The target is a putative pterin-4-alpha-carbinolamine dehydratase from Phycisphaerae: MANKLSSDEINTKMSRIPHWSRSGDLIERTFVFPDFIASMRFVNQISIEAERTQHHPDILVKYNKVTLGYSTHDAGGLTFKDFDGAIAADAACGI
The starting binder is an antibody Fv, each chain numbered straight through from its first residue: VH: EVQLVESGGGLVQPGGSLRLSCAASGFTVSSYLIHWVRQAPGKGLEWVAAIVAYADRTYYADSVKGRFTISADTSKNTAYLQMNSLRAEDTAVYYCSRYAIRTKEIVWGQGTLVTVSS VL: DIQMTQSPSSLSASVGDRVTITCRASQDIFDFLAWYQQKPGKAPKLLIYSADKLESGVPSRFSGSRSGTDFTLTISSLQPEDFATYYCQQYIVTRQTFGQGTKVEIK

Predicted complex (target, then binder):
Amino acid sequence: MANKLSSDEINTKMSRIPHWSRSGDLIERTFVFPDFIASMRFVNQISIEAERTQHHPDILVKYNKVTLGYSTHDAGGLTFKDFDGAIAADAACGI
Amino acid sequence: EVQLVESGGGLVQPGGSLRLSCAASGFTVSSYLIHWVRQAPGKGLEWVAAIVAYADRTYYADSVKGRFTISADTSKNTAYLQMNSLRAEDTAVYYCSRYAIRTKEIVWGQGTLVTVSS
Amino acid sequence: DIQMTQSPSSLSASVGDRVTITCRASQDIFDFLAWYQQKPGKAPKLLIYSADKLESGVPSRFSGSRSGTDFTLTISSLQPEDFATYYCQQYIVTRQTFGQGTKVEIK
């Protein structure tokens, strides 16, 4: 059971994921790839991590762009799981 | 142009400490996932640790957790592996590598030998 | 952890032989599989990435294939410089794992 993060905690964690943006209780990043196949390879990699942690992002694929959005709806706000997910996504991409 | 150079290996007694360096050139350490991989004499490759430098997120193999610390100094464009409480089974050539799925680039250093003699 | 089971552990072959090495993943890793060649005293050299993509500068006698969680490295006509140890590696997650290695020796 993950607790909702305070505003100070969120600010600190956002500073450690500079490529991500926050909109309310959602953090998002759009990843850009050479083509559609590369996008789908990334989505497959994200699926493994999401199943391992049982914390799943919103995934939007628009050809060579993949937007991941993390939120923790049943906590009423962002949790450490959202930020761990963002970092894992960055690591999967190698950036 | 992209290069990784390990240093800091040597002979150390069991229970001792050693810090390995992985100096990067041709790219910025903070923009990549950096790994340490080791190979004991006559044995296979074993993944040891990884760091996402800008997020200060670290990962460790169970065999080294609690004893080794991976870190990075972005001002020196260098990753480090601090090895404490060394054991004979830590004797190995230690490689650092850079990994980027997006660009398919996997780059290895030449390795540095750590010998833990009893 | 994702286990990579590589076989055989060693094999003897002659120049010109077709050599096949296999690697099995303990769970689906899609095509996130690399093959390396390593000679004594040297760092591993990447041969194949994405299961079947040849790294730049690697001879075309090397090829990789995938069937589910089974992966194969093939050397179509073994050359003297191909006597080495070969490793598979999964890289789908940050905690990477390697196969045990296959030593290809002169018959």
No laboratory binding results enter this text; the structures and the effects of every swap alike are computed predictions.

Q: If light-chain isoleucine 92 were swapped to threonine, would you call the result a stronger or weaker binder?

A: Stronger, by prediction, and by a large margin, so threonine 92 is carried forward. This residue sits in CDR-L3. Ile92 lies against the target's Gln45 and Ile48 and makes a backbone hydrogen bond to Gln45; Thr92 keeps only the Ile48 contact. Meanwhile heavy-chain Ser31 gains a backbone-to-backbone hydrogen bond with the target's Ile95, and heavy-chain Tyr32 reaches Gly94. Perhaps the smaller side chain lets the heavy chain settle closer, though the contacts don't prove it.

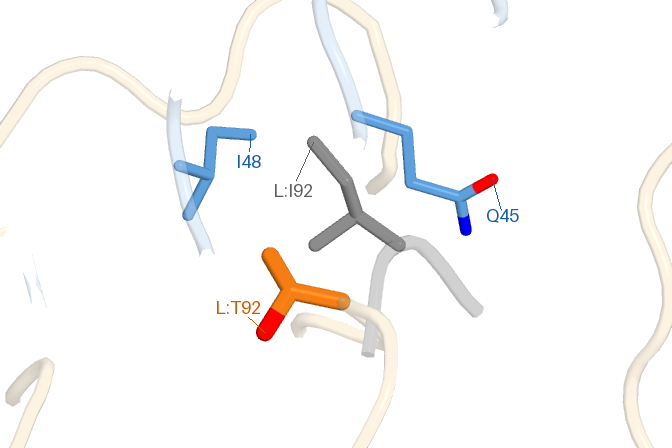
Light-chain isoleucine 92 to threonine, with the old side chain gray, the new one orange and the target's Gln45 and Ile48 blue. These views use one predicted model apiece and draw its polar contacts as dashes; the discussion ignores those that don't recur across predictions.

Q: What happens to binding of the target when the binder carries heavy-chain alanine 100 to methionine?

A: Binding probably deteriorates, and by a lot; the parent stays as it is. Ala100, in CDR-H3, only grazes the target's Ala92, Cys93 and Gly94. Met100 presses on Gly94, but its neighbors pay: Ser31 loses its hydrogen bond with Ile95, Tyr32 loses Gly94, and Ile101 loses the target's Phe42. A likely reason is size, with the long side chain crowding a spot that has room for little more than a methyl group.

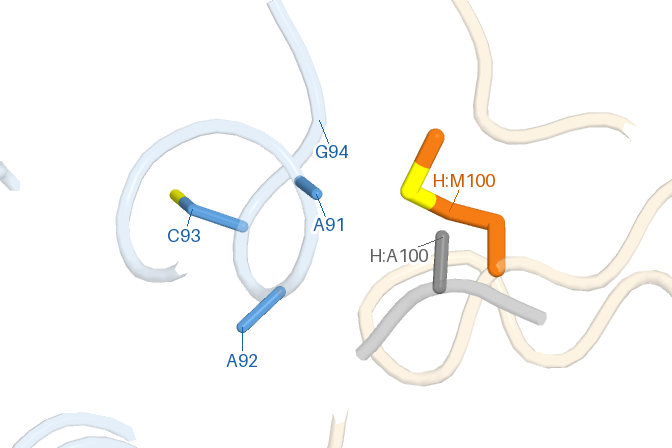
Heavy-chain alanine 100 to methionine, beside the target's Ala91, Ala92, Cys93 and Gly94.

Q: Is the variant with light-chain isoleucine 29 swapped to phenylalanine a poorer binder of the target than the parent?

A: Yes, it is predicted to be a poorer binder, by a clear but not extreme margin, and the swap is dropped. Ile29, in CDR-L1, makes only slight contact with the target's Ile48. Phe29 makes fuller contact there, which sounds like a gain. Across the interface, however, heavy-chain Tyr32 lets go of Gly94, and Ile101 trades Phe42 for Ala92. The added bulk may shift the binder slightly, costing more than the new contact returns.

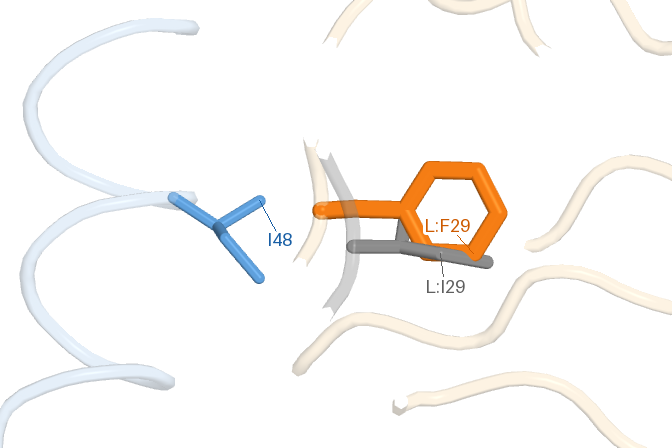
Light-chain isoleucine 29 to phenylalanine, beside the target's Ile48.

Q: Do heavy-chain tyrosine 32 to phenylalanine and arginine 102 to isoleucine, made together, make this a better binder?

A: No, a worse one, according to the prediction, and the parent is kept. Tyr32, in CDR-H1, rests on the target's Gly94; Phe32 has no steady contact. In CDR-H3, the side chain of Arg102 hydrogen-bonds to the backbone of the target's Val32 and touches Cys93, despite the like charge of nearby Arg29. Ile102 keeps only Cys93. Heavy-chain Glu105 also loses its salt bridge with the target's Arg41. Lost polar contacts probably matter here, but the pair can't show which swap does the harm.

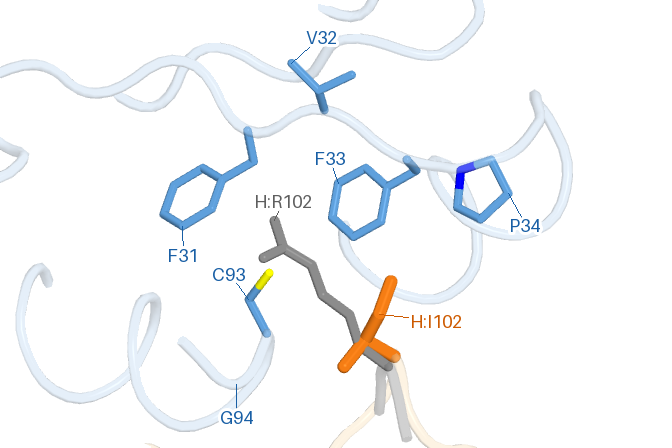
Heavy-chain arginine 102 to isoleucine, beside the target's Phe31, Val32, Phe33, Pro34, Cys93 and Gly94.

Q: If heavy-chain tyrosine 54 became lysine and light-chain aspartate 28 became leucine, would you call the result a stronger or weaker binder?

A: Weaker, the prediction says, and far weaker, so neither swap is kept. In the parent, Tyr54 of CDR-H2 lies on the target's Asp90 and Ile95 and hydrogen-bonds to Asp90, while Asp28 of CDR-L1 just brushes Ile48. The variant's placement on the target is too uncertain for its new contacts to be read. Lysine could in principle attract Asp90, but it has no aromatic ring to lay against Ile95, which may be the larger loss. The two swaps are not separated.

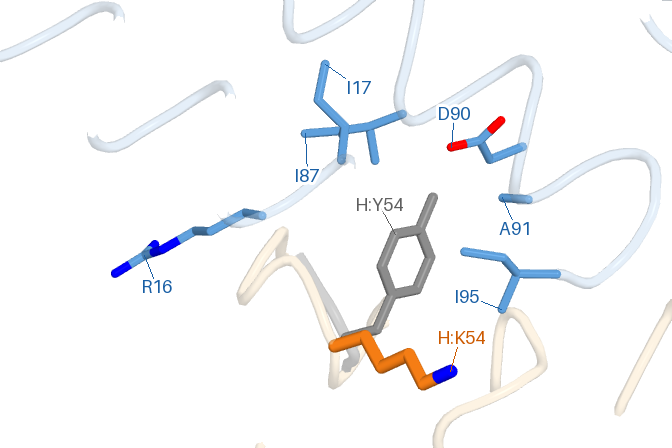
Heavy-chain tyrosine 54 to lysine, laid onto the earlier design's pose, beside the target's Arg16, Ile17, Ile87, Asp90, Ala91 and Ile95.

Q: What happens to binding of the target when the binder carries light-chain phenylalanine 30 to tryptophan and threonine 94 to serine?

A: Binding probably deteriorates badly, and the parent stands. Phe30, in CDR-L1, covers the target's Asn44 and Ile48; Trp30 keeps both and adds a hydrogen bond to Ser47. Thr94, in CDR-L3, hydrogen-bonds to Glu49 and Arg52 and rests on Glu49; Ser94 keeps the hydrogen bonds but loses the packing. On paper little is lost, so the contacts don't explain so large a drop, nor which swap causes it.

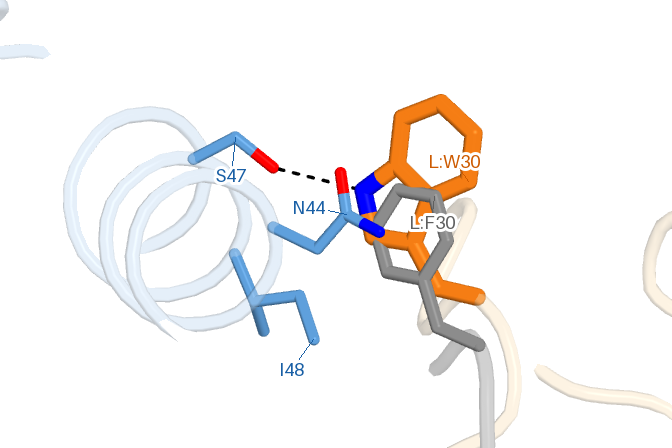
Light-chain phenylalanine 30 to tryptophan, beside the target's Asn44, Ser47 and Ile48.

Q: Is the variant with light-chain threonine 94 swapped to glycine a poorer binder of the target than the parent?

A: No, it is predicted to be a better binder, by a plain margin, and glycine 94 joins threonine 92 in the parent. Gly94 gives up the hydrogen bonds to the target's Glu49 and Arg52. Elsewhere, heavy-chain Leu33 now meets Ala91, and the Tyr54 side chain trades its hydrogen bond to Asp90 for ones to the backbone of Ile87 and Ala91. Some CDR-H3 contacts are lost. Removing the side chain may let the heavy chain resettle to advantage.

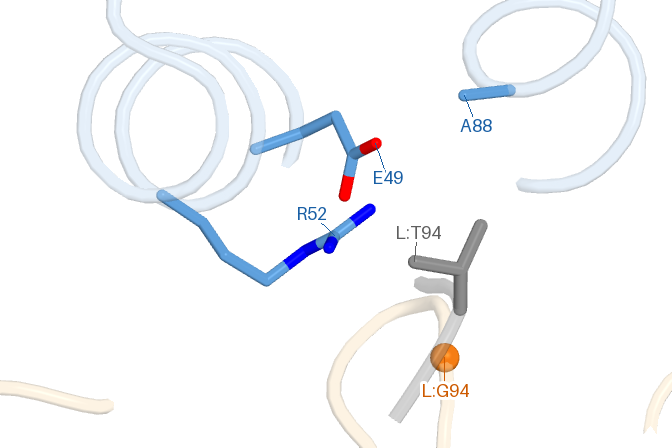
Light-chain threonine 94 to glycine, beside the target's Glu49, Arg52 and Ala88.

Q: Do heavy-chain valine 52 to asparagine and light-chain isoleucine 29 to proline together make this a better binder?

A: No, a far worse one by prediction, and both are set aside. Val52, in CDR-H2, lies against the target's Ile87, and Ile29, in CDR-L1, lightly touches Ile48. The variant has no trustworthy placement, so its contacts can't be compared. Asparagine is polar and a poor partner for an isoleucine, which is one plausible cause; the proline may share the blame.

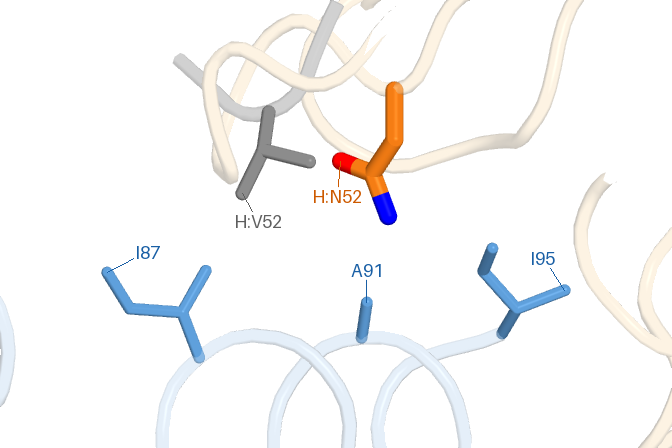
Heavy-chain valine 52 to asparagine, beside the target's Ile87, Ala91 and Ile95.

Q: If heavy-chain leucine 33 were swapped to glutamate, would you call the result a stronger or weaker binder?

A: Weaker, and the predicted loss is large; leucine stays. Leu33, in CDR-H1, rests on the target's Ala91, one nonpolar side chain against another. With Glu33 the model no longer settles on a dependable arrangement. The likeliest reason is charge: glutamate gains nothing from an alanine and gives up the water that surrounds it when unbound.

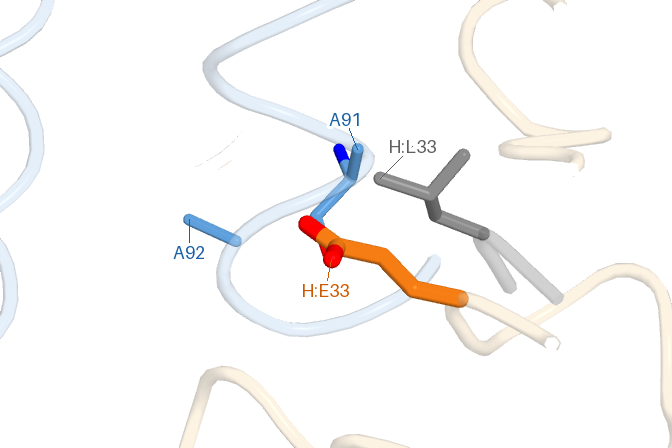
Heavy-chain leucine 33 to glutamate, laid onto the earlier design's pose, beside the target's Ala91 and Ala92.

Q: What happens to binding of the target when the binder carries light-chain phenylalanine 32 to isoleucine and valine 93 to threonine?

A: Binding probably deteriorates severely, and the parent is unchanged. Phe32, in CDR-L1, spreads over the target's Arg41, Asn44 and Gln45. Val93, in CDR-L3, meets Ala88 and Ala92 and makes a backbone hydrogen bond to Gln45. The variant's pose is too unsure to show what replaces these. Isoleucine lacks the flat ring that can cover an arginine, which may contribute, but the effect of threonine can't be separated out.

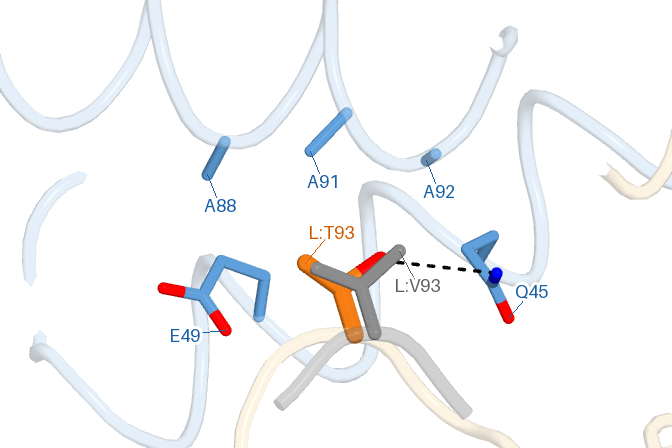
Light-chain valine 93 to threonine, beside the target's Gln45, Glu49, Ala88, Ala91 and Ala92.

Q: Is the variant with light-chain tyrosine 91 swapped to glutamate and valine 93 to leucine a poorer binder of the target than the parent?

A: Yes, a much poorer binder, as predicted, and neither swap is kept. Both positions are in CDR-L3. Tyr91 lightly touches the target's Arg41 and Gln45; Glu91 stays near Gln45 only. Leu93 adds Ala91 to the contacts with Ala88 and Ala92, but the backbone hydrogen bond to Gln45 disappears. Heavy-chain Tyr32 also leaves Gly94, and Tyr54 loses its hydrogen bond to the backbone of Ile87. The extra nonpolar contact evidently doesn't compensate, though the pair hides which swap costs more.

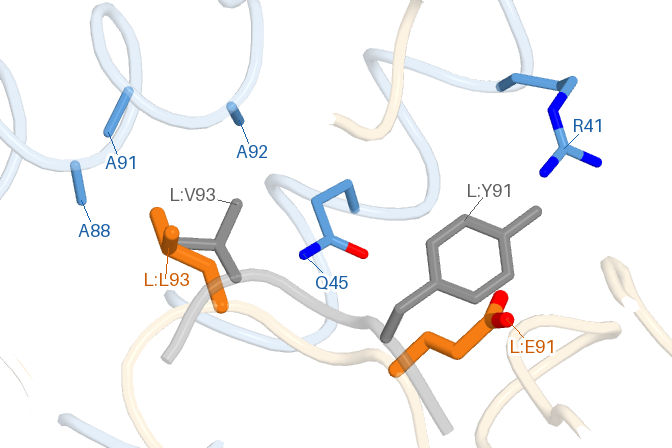
Light-chain tyrosine 91 to glutamate and valine 93 to leucine, beside the target's Arg41, Gln45, Ala88, Ala91 and Ala92.

Q: Does heavy-chain alanine 100 to valine make this binder a better binder?

A: No, the prediction is a far worse one, and alanine remains. In the present parent Ala100 touches the target's Cys93; Val100 has no steady contact. Tyr32 loses Gly94 and Leu33 loses Ala91, while light-chain Phe32 and Tyr91 gain contacts with Ile48 and Gln45. Valine is only modestly larger than alanine, yet the result agrees with that for methionine: extra size here seems to push the heavy chain out of place.

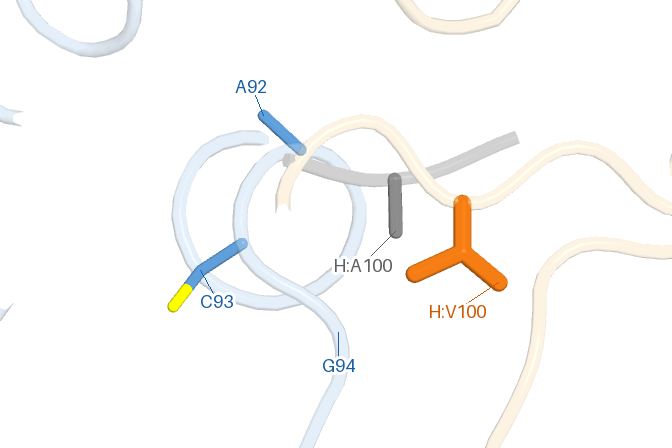
Heavy-chain alanine 100 to valine, beside the target's Ala92, Cys93 and Gly94.

Q: If heavy-chain tyrosine 32 and light-chain serine 50 both became tryptophan, would you call the result a stronger or weaker binder?

A: Weaker, with a large predicted loss, so the parent holds. Tyr32 touches the target's Gly94; Trp32 finds no steady contact. Ser50, in CDR-L2, hydrogen-bonds to Arg41, while Trp50 lies against it instead. The Tyr54 side chain swaps its backbone hydrogen bonds for one to Asp90. Two much larger side chains may be hard to fit at once, but their separate effects are unknown.

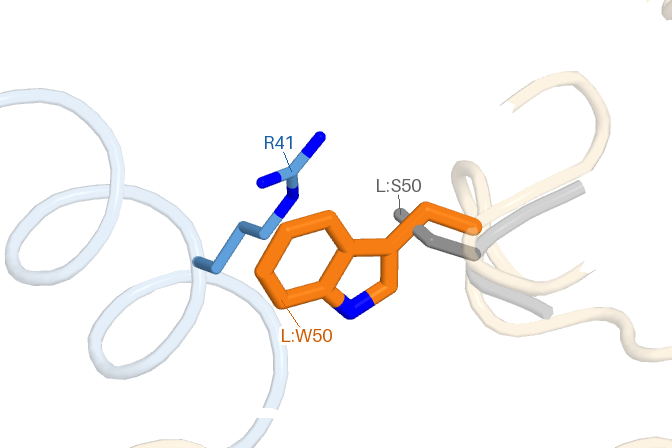
Light-chain serine 50 to tryptophan, beside the target's Arg41.

Q: What happens to binding of the target when the binder carries heavy-chain arginine 102 to isoleucine, this time alone?

A: Binding probably deteriorates greatly, and arginine is retained. Its side chain hydrogen-bonds to the backbone of the target's Cys93 and Gly94. Ile102 touches Phe33 and Cys93 but can't form those hydrogen bonds. Tyr32 and Leu33 lose their contacts too. The likely reason is the lost polar anchoring. Here the swap is harmful by itself, in keeping with the earlier result alongside phenylalanine 32.

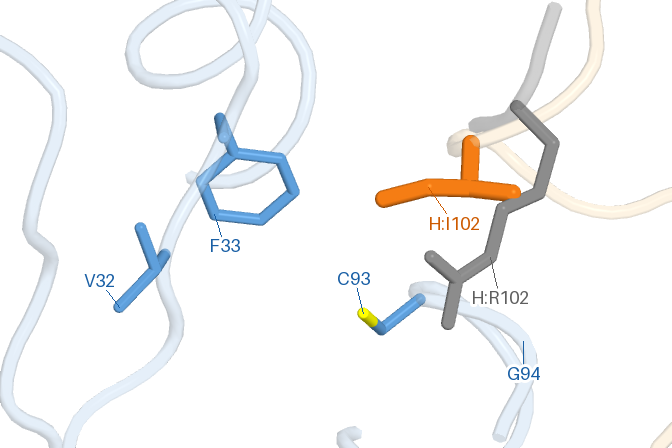
Heavy-chain arginine 102 to isoleucine, beside the target's Val32, Phe33, Cys93 and Gly94.

Q: Is the variant with heavy-chain tyrosine 54 and light-chain valine 93 both swapped to phenylalanine a poorer binder of the target than the parent?

A: No, it is plainly the better binder by prediction, and both phenylalanines are carried forward. Phe54 loses the tyrosine's side-chain hydrogen bonds but covers Ile87, Asp90, Ala91 and Ile95, and its backbone hydrogen-bonds to the target's Arg16. Phe93 gives up the backbone hydrogen bond to Gln45 and lies on Glu49 and Ala88. Broader nonpolar cover around residue 54 may explain the gain, but the credit can't be divided between the two swaps.

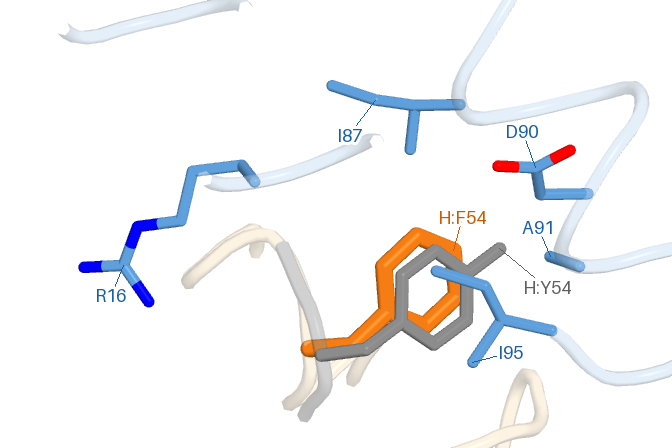
Heavy-chain tyrosine 54 to phenylalanine, beside the target's Arg16, Ile87, Asp90, Ala91 and Ile95.

Q: Does heavy-chain arginine 57 to valine make this binder a better binder?

A: No, a far worse one is predicted, and arginine stays. Arg57, in CDR-H2, forms a salt bridge with the target's Asp84, although the like-charged Lys13 is close by. Val57 escapes Lys13 and touches Ile87, but leaves Asp84 without its partner. Losing that charge pairing is the probable cause.

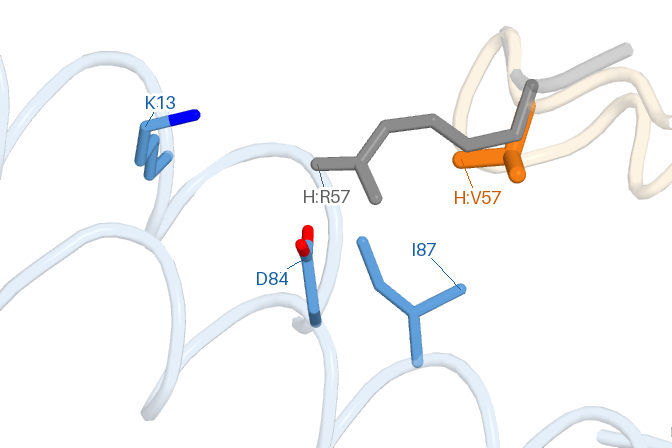
Heavy-chain arginine 57 to valine, beside the target's Lys13, Asp84 and Ile87.

Q: If heavy-chain arginine 57 became leucine and alanine 100 became aspartate, would you call the result a stronger or weaker binder?

A: Weaker, and again the predicted drop is large; the parent is untouched. Leucine can't pair with Asp84, and aspartate puts a charge where Ala100 just brushes the target's Ala92. Either change could plausibly hurt, but the pose is too doubtful to read, and the pair leaves the blame shared.

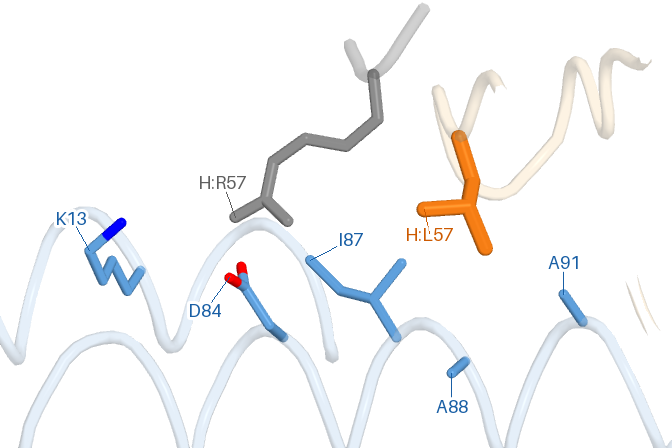
Heavy-chain arginine 57 to leucine, beside the target's Lys13, Asp84, Ile87, Ala88 and Ala91.

Q: What happens to binding of the target when the binder carries heavy-chain arginine 57 to leucine by itself?

A: Binding probably deteriorates, once more by a wide margin, and the parent keeps its arginine. Leu57 lies on Ile87, as valine does, and the salt bridge with Asp84 is gone. Light-chain Phe93 gains contacts with Gln45 and Ala92, but heavy-chain Ser31 and Tyr32 lose theirs with Gly94, Ile95 and Cys93. The missing charge pairing again looks like the main cost.

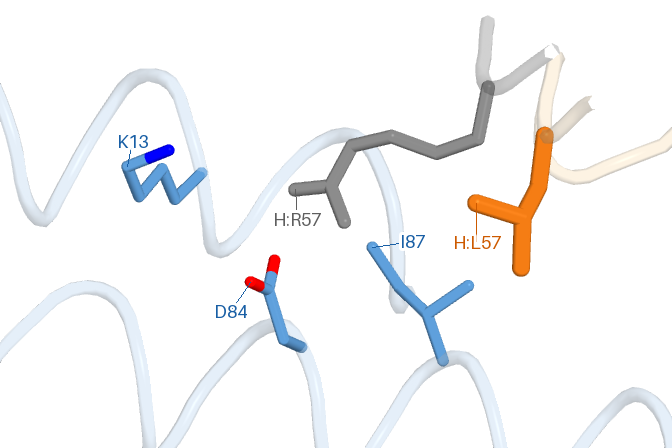
Heavy-chain arginine 57 to leucine, beside the target's Lys13, Asp84 and Ile87.

The best design overall carries heavy-chain phenylalanine 54 and light-chain threonine 92, phenylalanine 93 and glycine 94, and is predicted to bind far better than the starting binder: VH: EVQLVESGGGLVQPGGSLRLSCAASGFTVSSYLIHWVRQAPGKGLEWVAAIVAFADRTYYADSVKGRFTISADTSKNTAYLQMNSLRAEDTAVYYCSRYAIRTKEIVWGQGTLVTVSS VL: DIQMTQSPSSLSASVGDRVTITCRASQDIFDFLAWYQQKPGKAPKLLIYSADKLESGVPSRFSGSRSGTDFTLTISSLQPEDFATYYCQQYTFGRQTFGQGTKVEIK

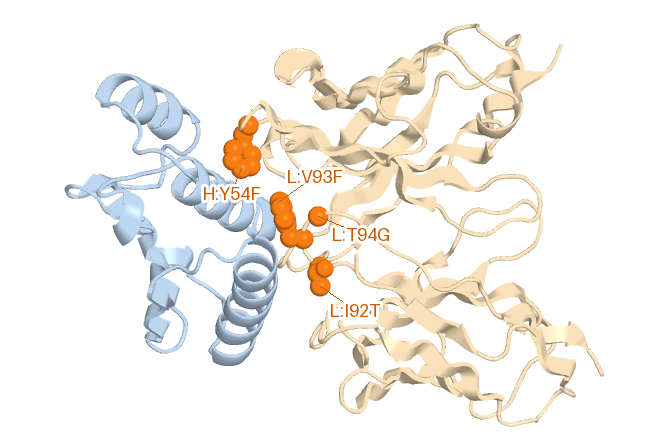
The whole final complex, target pale blue and binder pale orange, with the side chains that differ from the start as orange spheres.

What, then, do the predictions favor against this target? On the heavy chain, they favor arginine at 57, facing Asp84: valine and leucine each fail there alone. They favor arginine at 102, whose side chain reaches the backbone around Cys93. Position 100 wants to stay as small as alanine, since valine and methionine both do harm. Position 33 should be nonpolar against Ala91, not glutamate. An aromatic residue suits position 54, over Ile87, Ala91 and Ile95; phenylalanine arrives there in a winning pair and lysine in a losing one, so this lesson is less firm.

On the light chain, small residues at 92 and 94 are favored, threonine and glycine, even though each gives up direct contacts. Phenylalanine at 93 is promising but untested alone. Phenylalanines 30 and 32 and serine 50 are best left in place, with the caution that they are changed only in pairs. Isoleucine 29 gains nothing from a larger phenylalanine. Above all, the predictions warn against trading a charge pairing for a greasy contact, and against counting one new contact as progress when the rest of the interface shifts to make it.